# Questions at the surface of a TonB-dependent receptor

An arginine projects from one strand of the target, a TonB-dependent receptor from Mucilaginibacter paludis, placing a positive charge near a loop that carries an isoleucine and a proline. Facing this surface is a helical minibinder of 77 residues. All structures and outcomes here are a model's predictions, and none comes from an experiment.

Target sequence: MYRNSNGSCTYSIVRSTSNADPVVTGKIYEYGTTVALKTTGAIRVDGKVMGKTDAEGKFSFALQPGTYRFEAVGIPYQTFETQKIKVESSDSIKLNIYVKLYKNPLQ

Starting binder: SKKELKKFFESALKEVQEIAKENPEKVEKNEKEIKKIVKKKIRKYFKKVKVKLSEKEKIKETDEKARNMYDLVLASQ

At the start, the binder's helix 3 meets that arginine, Arg44, through Asn68 and Asp71. From helix 1, Phe9 rests on target Ile75 and Pro76, while Lys2 and Lys6 pair with target Glu30. Every swap is in the binder. Each mutant is built on and compared with the template, meaning the best design so far.

## Helix 3 and its neighbours

Q: Are Lys65Gln and Ser76Asp, both in helix 3, predicted to let the binder engage the target more strongly?

A: Yes, and this mutant becomes the template. Lys65 leans on target Tyr102, whereas Gln65 hydrogen-bonds to the backbone of target Pro76 and Tyr77. Asp76 turns a simple contact with target Lys52 into a salt bridge. Both swaps find polar partners, so either or both may account for the gain.

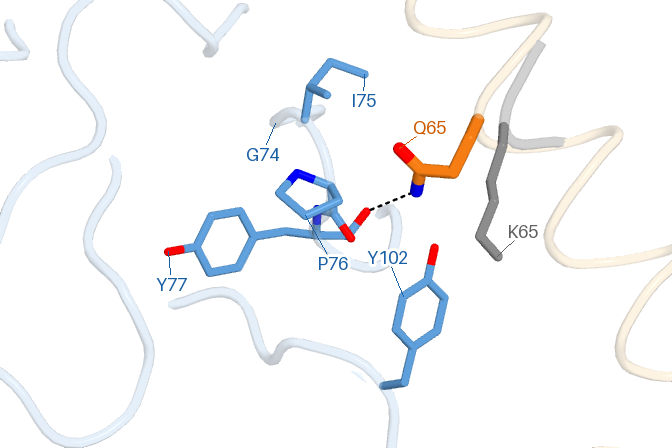
Lys65Gln, with the old side chain gray, the new one orange, and target residues including Pro76, Tyr77 and Tyr102 blue. These views use one predicted model apiece and draw its polar contacts as dashes; the text counts only contacts that most of the models share.

Q: Consider Glu18Gln in helix 1. Does it raise, lower, or preserve predicted binding?

A: It preserves it, and the template stays. Neither side chain keeps a steady hold on the target, which probably explains why removing the charge matters little.

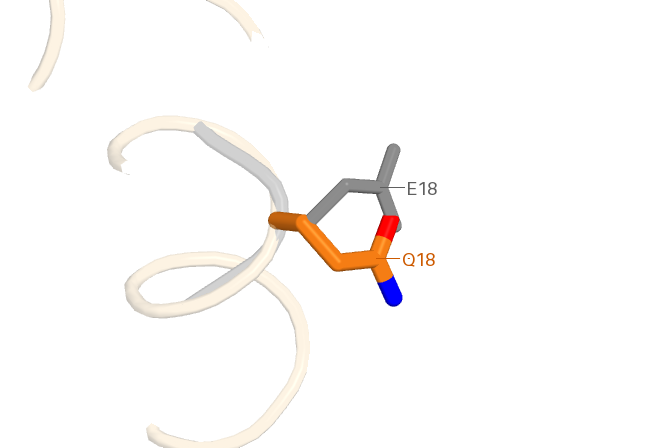
Glu18Gln, with no target residue near enough to draw.

Q: How do Glu4Ala in helix 1 and Lys47Glu in helix 2 alter the way the binder recognises the target?

A: Predicted recognition is essentially unchanged, and neither swap is kept. One removes a charge and the other reverses one, but both positions lack lasting target contacts before and after.

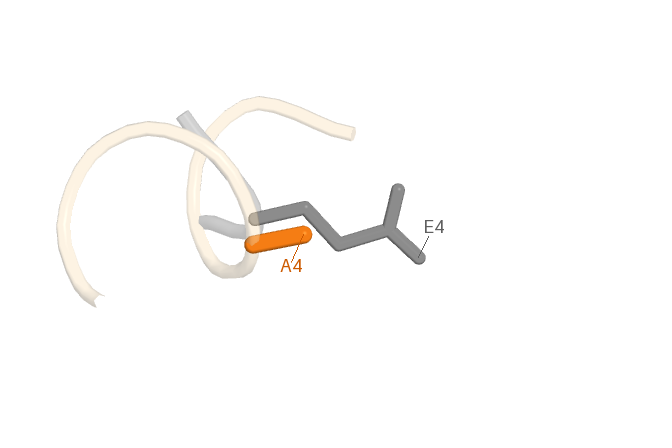
Glu4Ala, with no target residue within drawing range.

## Around the target's strands and adjoining loops

Q: Will Asp71Tyr in helix 3 let the binder engage the target more strongly?

A: No, predicted engagement is far weaker. Tyrosine still hydrogen-bonds to target Arg44 and lies against it and Val73, but the salt bridge is gone. Binder Asn68 also loses its bond to the arginine. A bulky neutral ring seems a poor substitute for a compact carboxylate beside this positive charge.

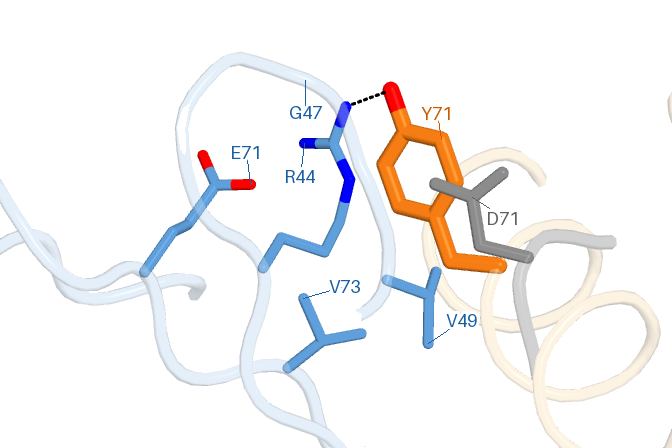
Asp71Tyr beside target Arg44, Val49, Glu71 and Val73.

Q: Consider Leu72Glu, one position along. Does it raise, lower, or preserve binding?

A: It lowers predicted binding sharply. Leu72 sits against target Lys52 and Ile75. Glutamate still touches Ile75, reaches target Thr40 and even forms a salt bridge with Lys52. The likely cost is pulling a charged group out of water beside a nonpolar side chain, which a salt bridge need not repay.

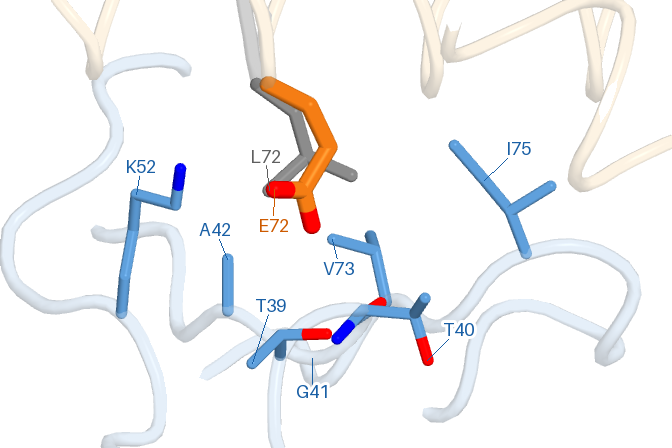
Leu72Glu among target Thr40, Lys52, Val73 and Ile75.

Q: How do Val49Thr in helix 2 and Met69Ala in helix 3 alter recognition?

A: Modelled recognition worsens greatly. Thr49 picks up a contact with target Leu106 that valine lacks, but Ala69 hardly reaches target Ile75, which methionine covers. Losing that nonpolar cover is a plausible cause, though this mutant alone cannot separate the swaps.

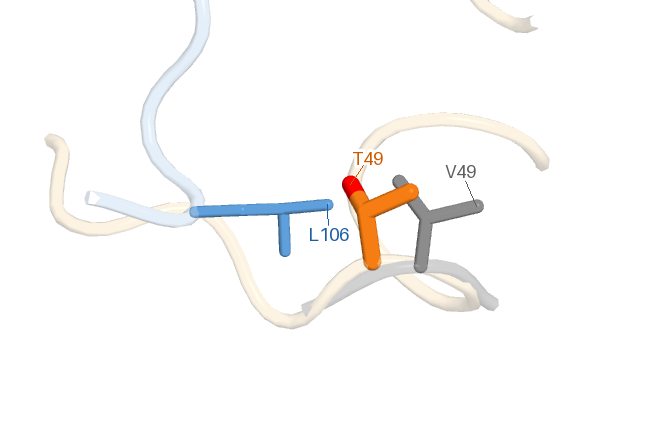
Val49Thr next to target Leu106.

Q: Will Ala12Leu in helix 1, paired with Val49Thr, let the binder engage the target more strongly?

A: Yes, more strongly in the prediction, and both swaps enter the template. Neither position has a steady target contact before or after, so contacts do not explain the gain. Leucine might fill space within the binder. Because Val49Thr is acceptable here, Met69Ala becomes the likelier cause of the previous loss.

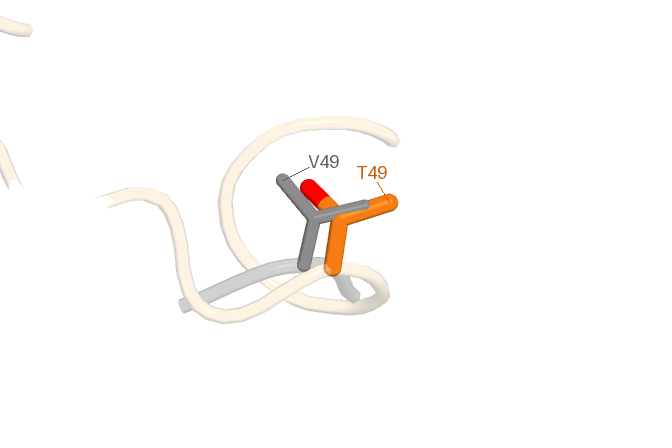
Val49Thr, with no target residue close enough to appear.

## Helices 1 and 3 along the Ile75 loop

Q: Consider Leu5Phe with Lys6Asn in helix 1. Do they raise, lower, or preserve binding?

A: They lower computed binding steeply. Phe5 keeps leucine's contact with target Tyr102 and adds Asn104 and Pro105. Asn6 stays on target Pro76 but lacks lysine's salt bridge to Glu30 and hydrogen bond to Tyr77. Binder Lys2 also leaves Glu30, and binder Phe9 leaves target Ile75. The extra packing apparently cannot offset these losses.

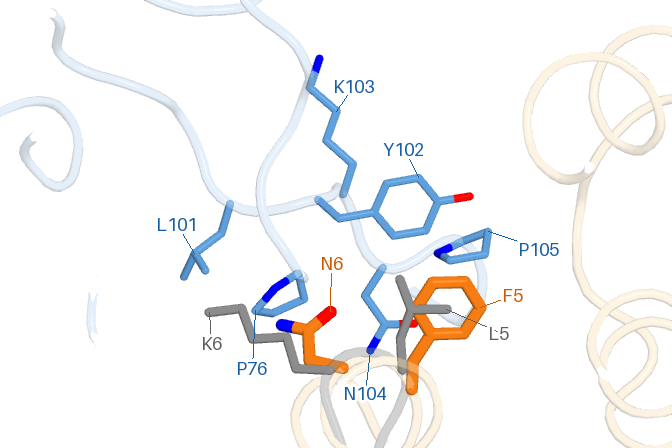
Leu5Phe and Lys6Asn near target Pro76, Tyr102, Asn104 and Pro105, with the old binder laid onto the new pose.

Q: How do Asn68Trp and Met69Tyr in helix 3 alter recognition?

A: Predicted recognition becomes far worse. Tryptophan spreads across the target from Thr40 to Ile75 and bonds to the Thr40 backbone, while Tyr69 stays on Ile75. However, asparagine's hydrogen bonds to target Arg44 and Thr79 vanish, as do those from binder Glu64 to Thr79. Broad contact seems unable to replace well-placed polar groups.

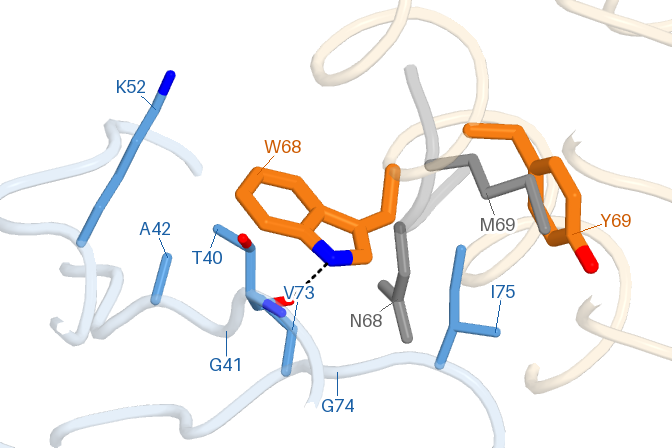
Asn68Trp and Met69Tyr against target Thr40, Lys52, Val73 and Ile75.

Q: Will Asn68Ser and Asp71Asn, in the same helix, strengthen engagement?

A: No, the binder is expected to engage much less strongly. Serine only grazes the target and makes neither of asparagine's bonds to Arg44 and Thr79. Asn71 touches target Arg44 without a salt bridge. Both replacements are polar, which suggests that reach, charge or both matter beyond polarity alone.

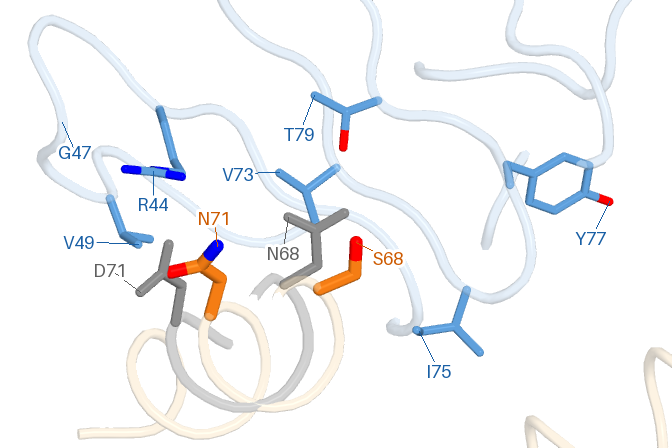
Asn68Ser and Asp71Asn facing target Arg44, Val73 and Thr79.

Q: Consider Leu13Phe in helix 1 with Met69Phe in helix 3. Do they raise, lower, or preserve binding?

A: They lower predicted binding. Both positions keep touching target Ile75, and Phe13 adds target Thr40. Elsewhere, hydrogen bonds disappear from binder Lys6 to target Tyr77 and from binder Gln65 to the target Pro76 backbone. Two rigid rings may crowd the loop.

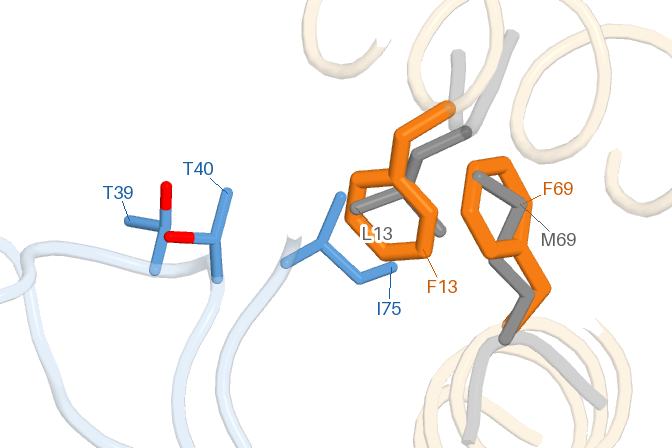
Leu13Phe and Met69Phe around target Thr39, Thr40 and Ile75.

Q: How do Glu57Arg and Asn68Gly in helix 3 alter recognition?

A: Computed recognition worsens. Glu57 merely brushes target Lys103, whereas arginine hydrogen-bonds to target Gln78. Glycine, however, has no side chain to bridge target Arg44 and Thr79, and it generally destabilises helices. Either effect could outweigh the new bond.

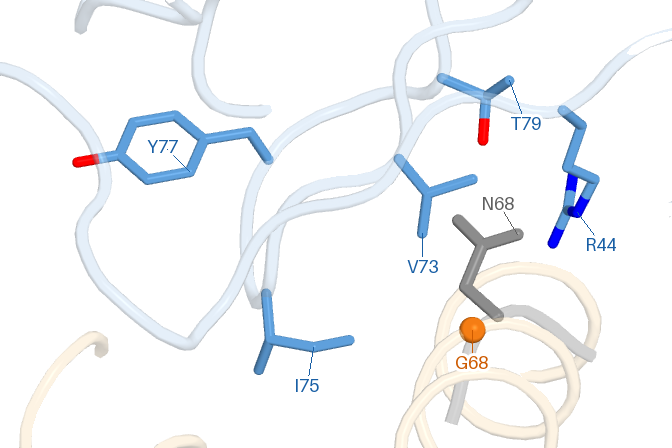
Asn68Gly opposite target Arg44, Val73, Ile75 and Thr79.

Q: Will Leu5Met in helix 1 and Gln65Leu in helix 3 let the binder engage more strongly?

A: No, less strongly in the model. Met5 keeps target Tyr102 and adds Pro76 and Leu106. Leu65 also rests on Tyr102, but its side chain cannot hydrogen-bond to the target backbone as glutamine's does. Binder Lys2 loses target Glu30 too. Exchanging polar links for nonpolar contact appears unhelpful here.

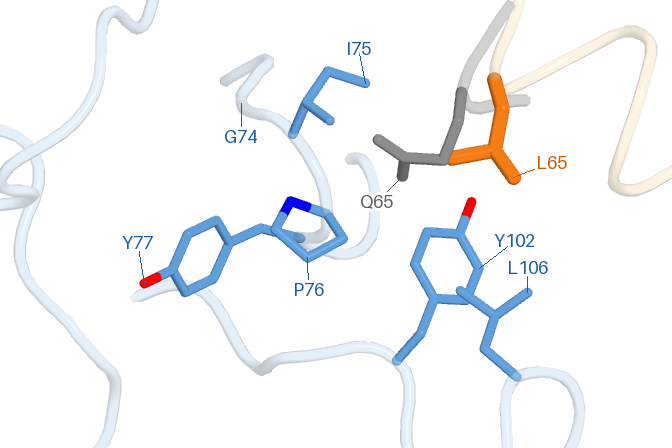
Gln65Leu near target Pro76, Tyr77, Tyr102 and Leu106.

Q: Consider Lys2Glu in helix 1 with Asn68Val in helix 3. Do they raise, lower, or preserve binding?

A: They lower predicted binding greatly. Glu2 still touches target Leu101 but now carries the same charge as target Glu30, and the salt bridge is lost. Val68 lies against target Val73 and Ile75 without bonding to Arg44 or Thr79. Each swap removes a polar link, so either could contribute.

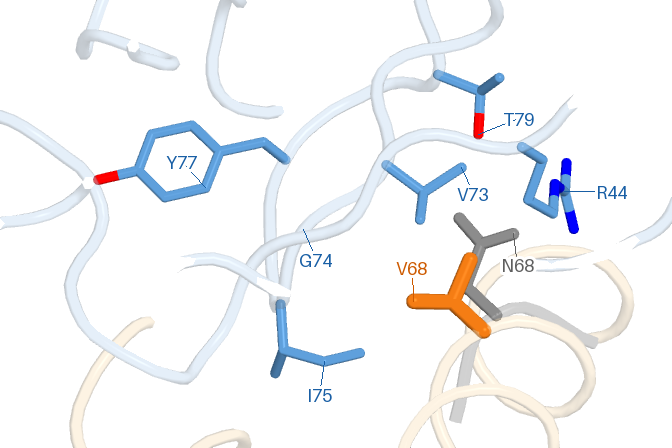
Asn68Val beside target Arg44, Val73, Ile75 and Thr79.

## Beside the Tyr102 loop

Q: How do Lys6Pro in helix 1 and Glu61Lys in helix 3 alter recognition?

A: Predicted recognition worsens, and the binder shifts on the target. Position 61 still touches target Tyr102. Pro6 keeps target Pro76 but gives up Glu30 and Tyr77, and binder Lys2 also parts from Glu30. Proline lacks a backbone amide hydrogen and may distort the helix as well.

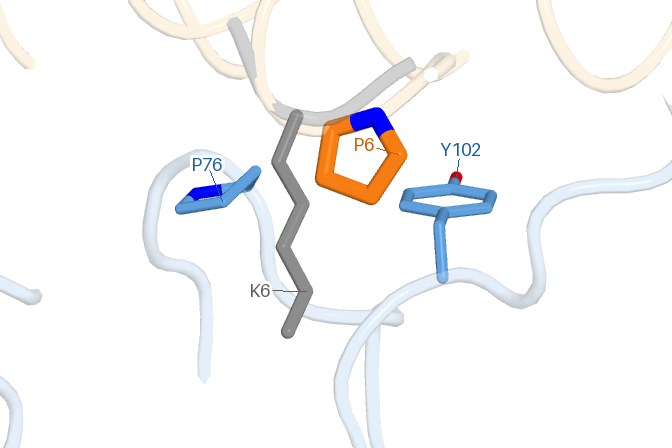
Lys6Pro near target Pro76 and Tyr102, with the old binder overlaid on the new pose.

Q: Will Leu53Lys, in the loop before helix 3, let the binder engage more strongly?

A: Yes, predicted engagement is stronger, and the swap joins the template. Leucine rests on target Tyr102, whereas lysine hydrogen-bonds to the backbone of target Lys103 and Asn104. Binder Glu64 and Gln65 gain bonds to Tyr102, although Gln65 loses its bond to target Pro76. A long, flexible donor seems well suited to this target loop's backbone carbonyls.

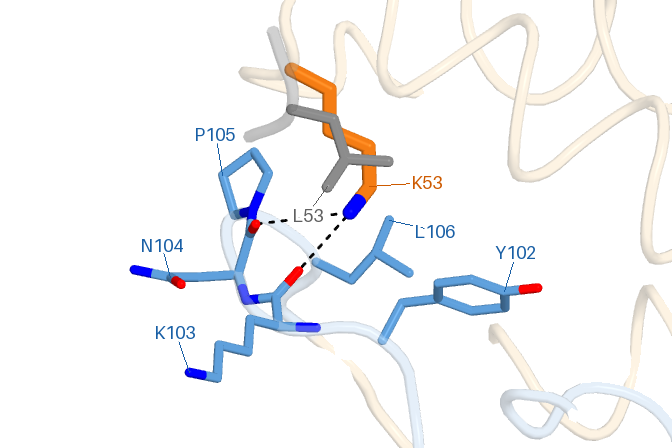
Leu53Lys alongside target Tyr102, Lys103, Asn104 and Pro105.

Q: Consider Phe9Ile in helix 1 with Glu64Ile in helix 3. Do they raise, lower, or preserve binding?

A: They lower modelled binding by a wide margin. Ile9 keeps target Ile75 but loses Pro76. Ile64 has no stable target contact, whereas glutamate bonds to target Thr79 and Tyr102. Both binder salt bridges to target Glu30 also disappear. Both helices lose contacts, and neither swap can be singled out.

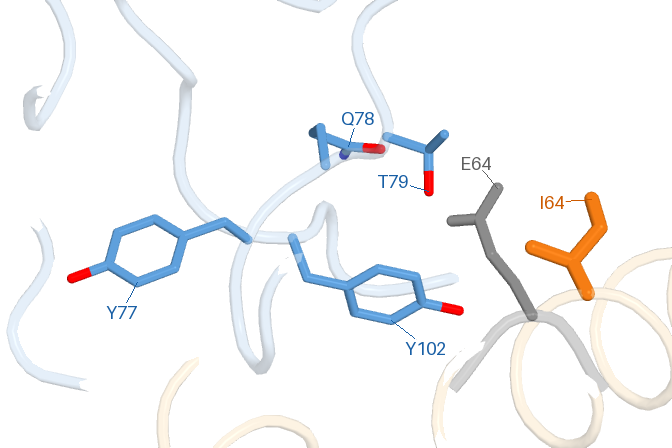
Glu64Ile near target Tyr77, Gln78, Thr79 and Tyr102.

## The whole interface

The best design carries Ala12Leu, Val49Thr, Leu53Lys, Lys65Gln and Ser76Asp. It is predicted to be far better than the start, and its interface is modelled with confidence.

Final binder: SKKELKKFFESLLKEVQEIAKENPEKVEKNEKEIKKIVKKKIRKYFKKTKVKKSEKEKIKETDEQARNMYDLVLADQ

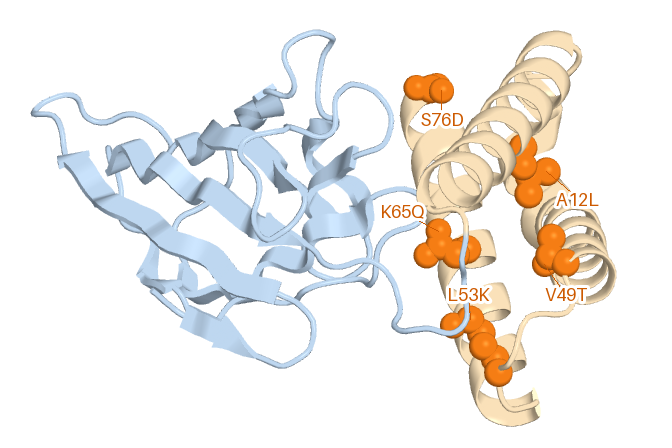
The final complex, with the target pale blue, the binder pale orange, and side chains that differ from the start as orange spheres.

The predictions favor a nonpolar patch surrounded by closely matched polar groups. Binder Phe9, Met69 and Leu72 cover target Ile75, with binder Leu13 nearby. Nonpolar side chains of about these sizes fare best, while a negative charge at position 72 is strongly disfavored.

Around that patch, they favor a compact acid at binder position 71 for target Arg44, and asparagine at 68 to bridge target Arg44 and Thr79. Binder Glu64 and Gln65 supply hydrogen bonds to target Thr79, Tyr77 and Tyr102. Binder lysines at 2 and 6 match target Glu30, an acid at 76 matches target Lys52, and lysine at 53 reaches the backbone of target Lys103 and Asn104.

The evidence is most direct at binder positions 53, 71 and 72, since the other preferences rest on paired swaps. With that caution, the predictions argue against shrinking Met69 to alanine, crowding target Ile75 with extra rings, putting proline or glycine in the contacting helices, and giving up the polar links to target Arg44, Thr79 or Glu30 for more contact area.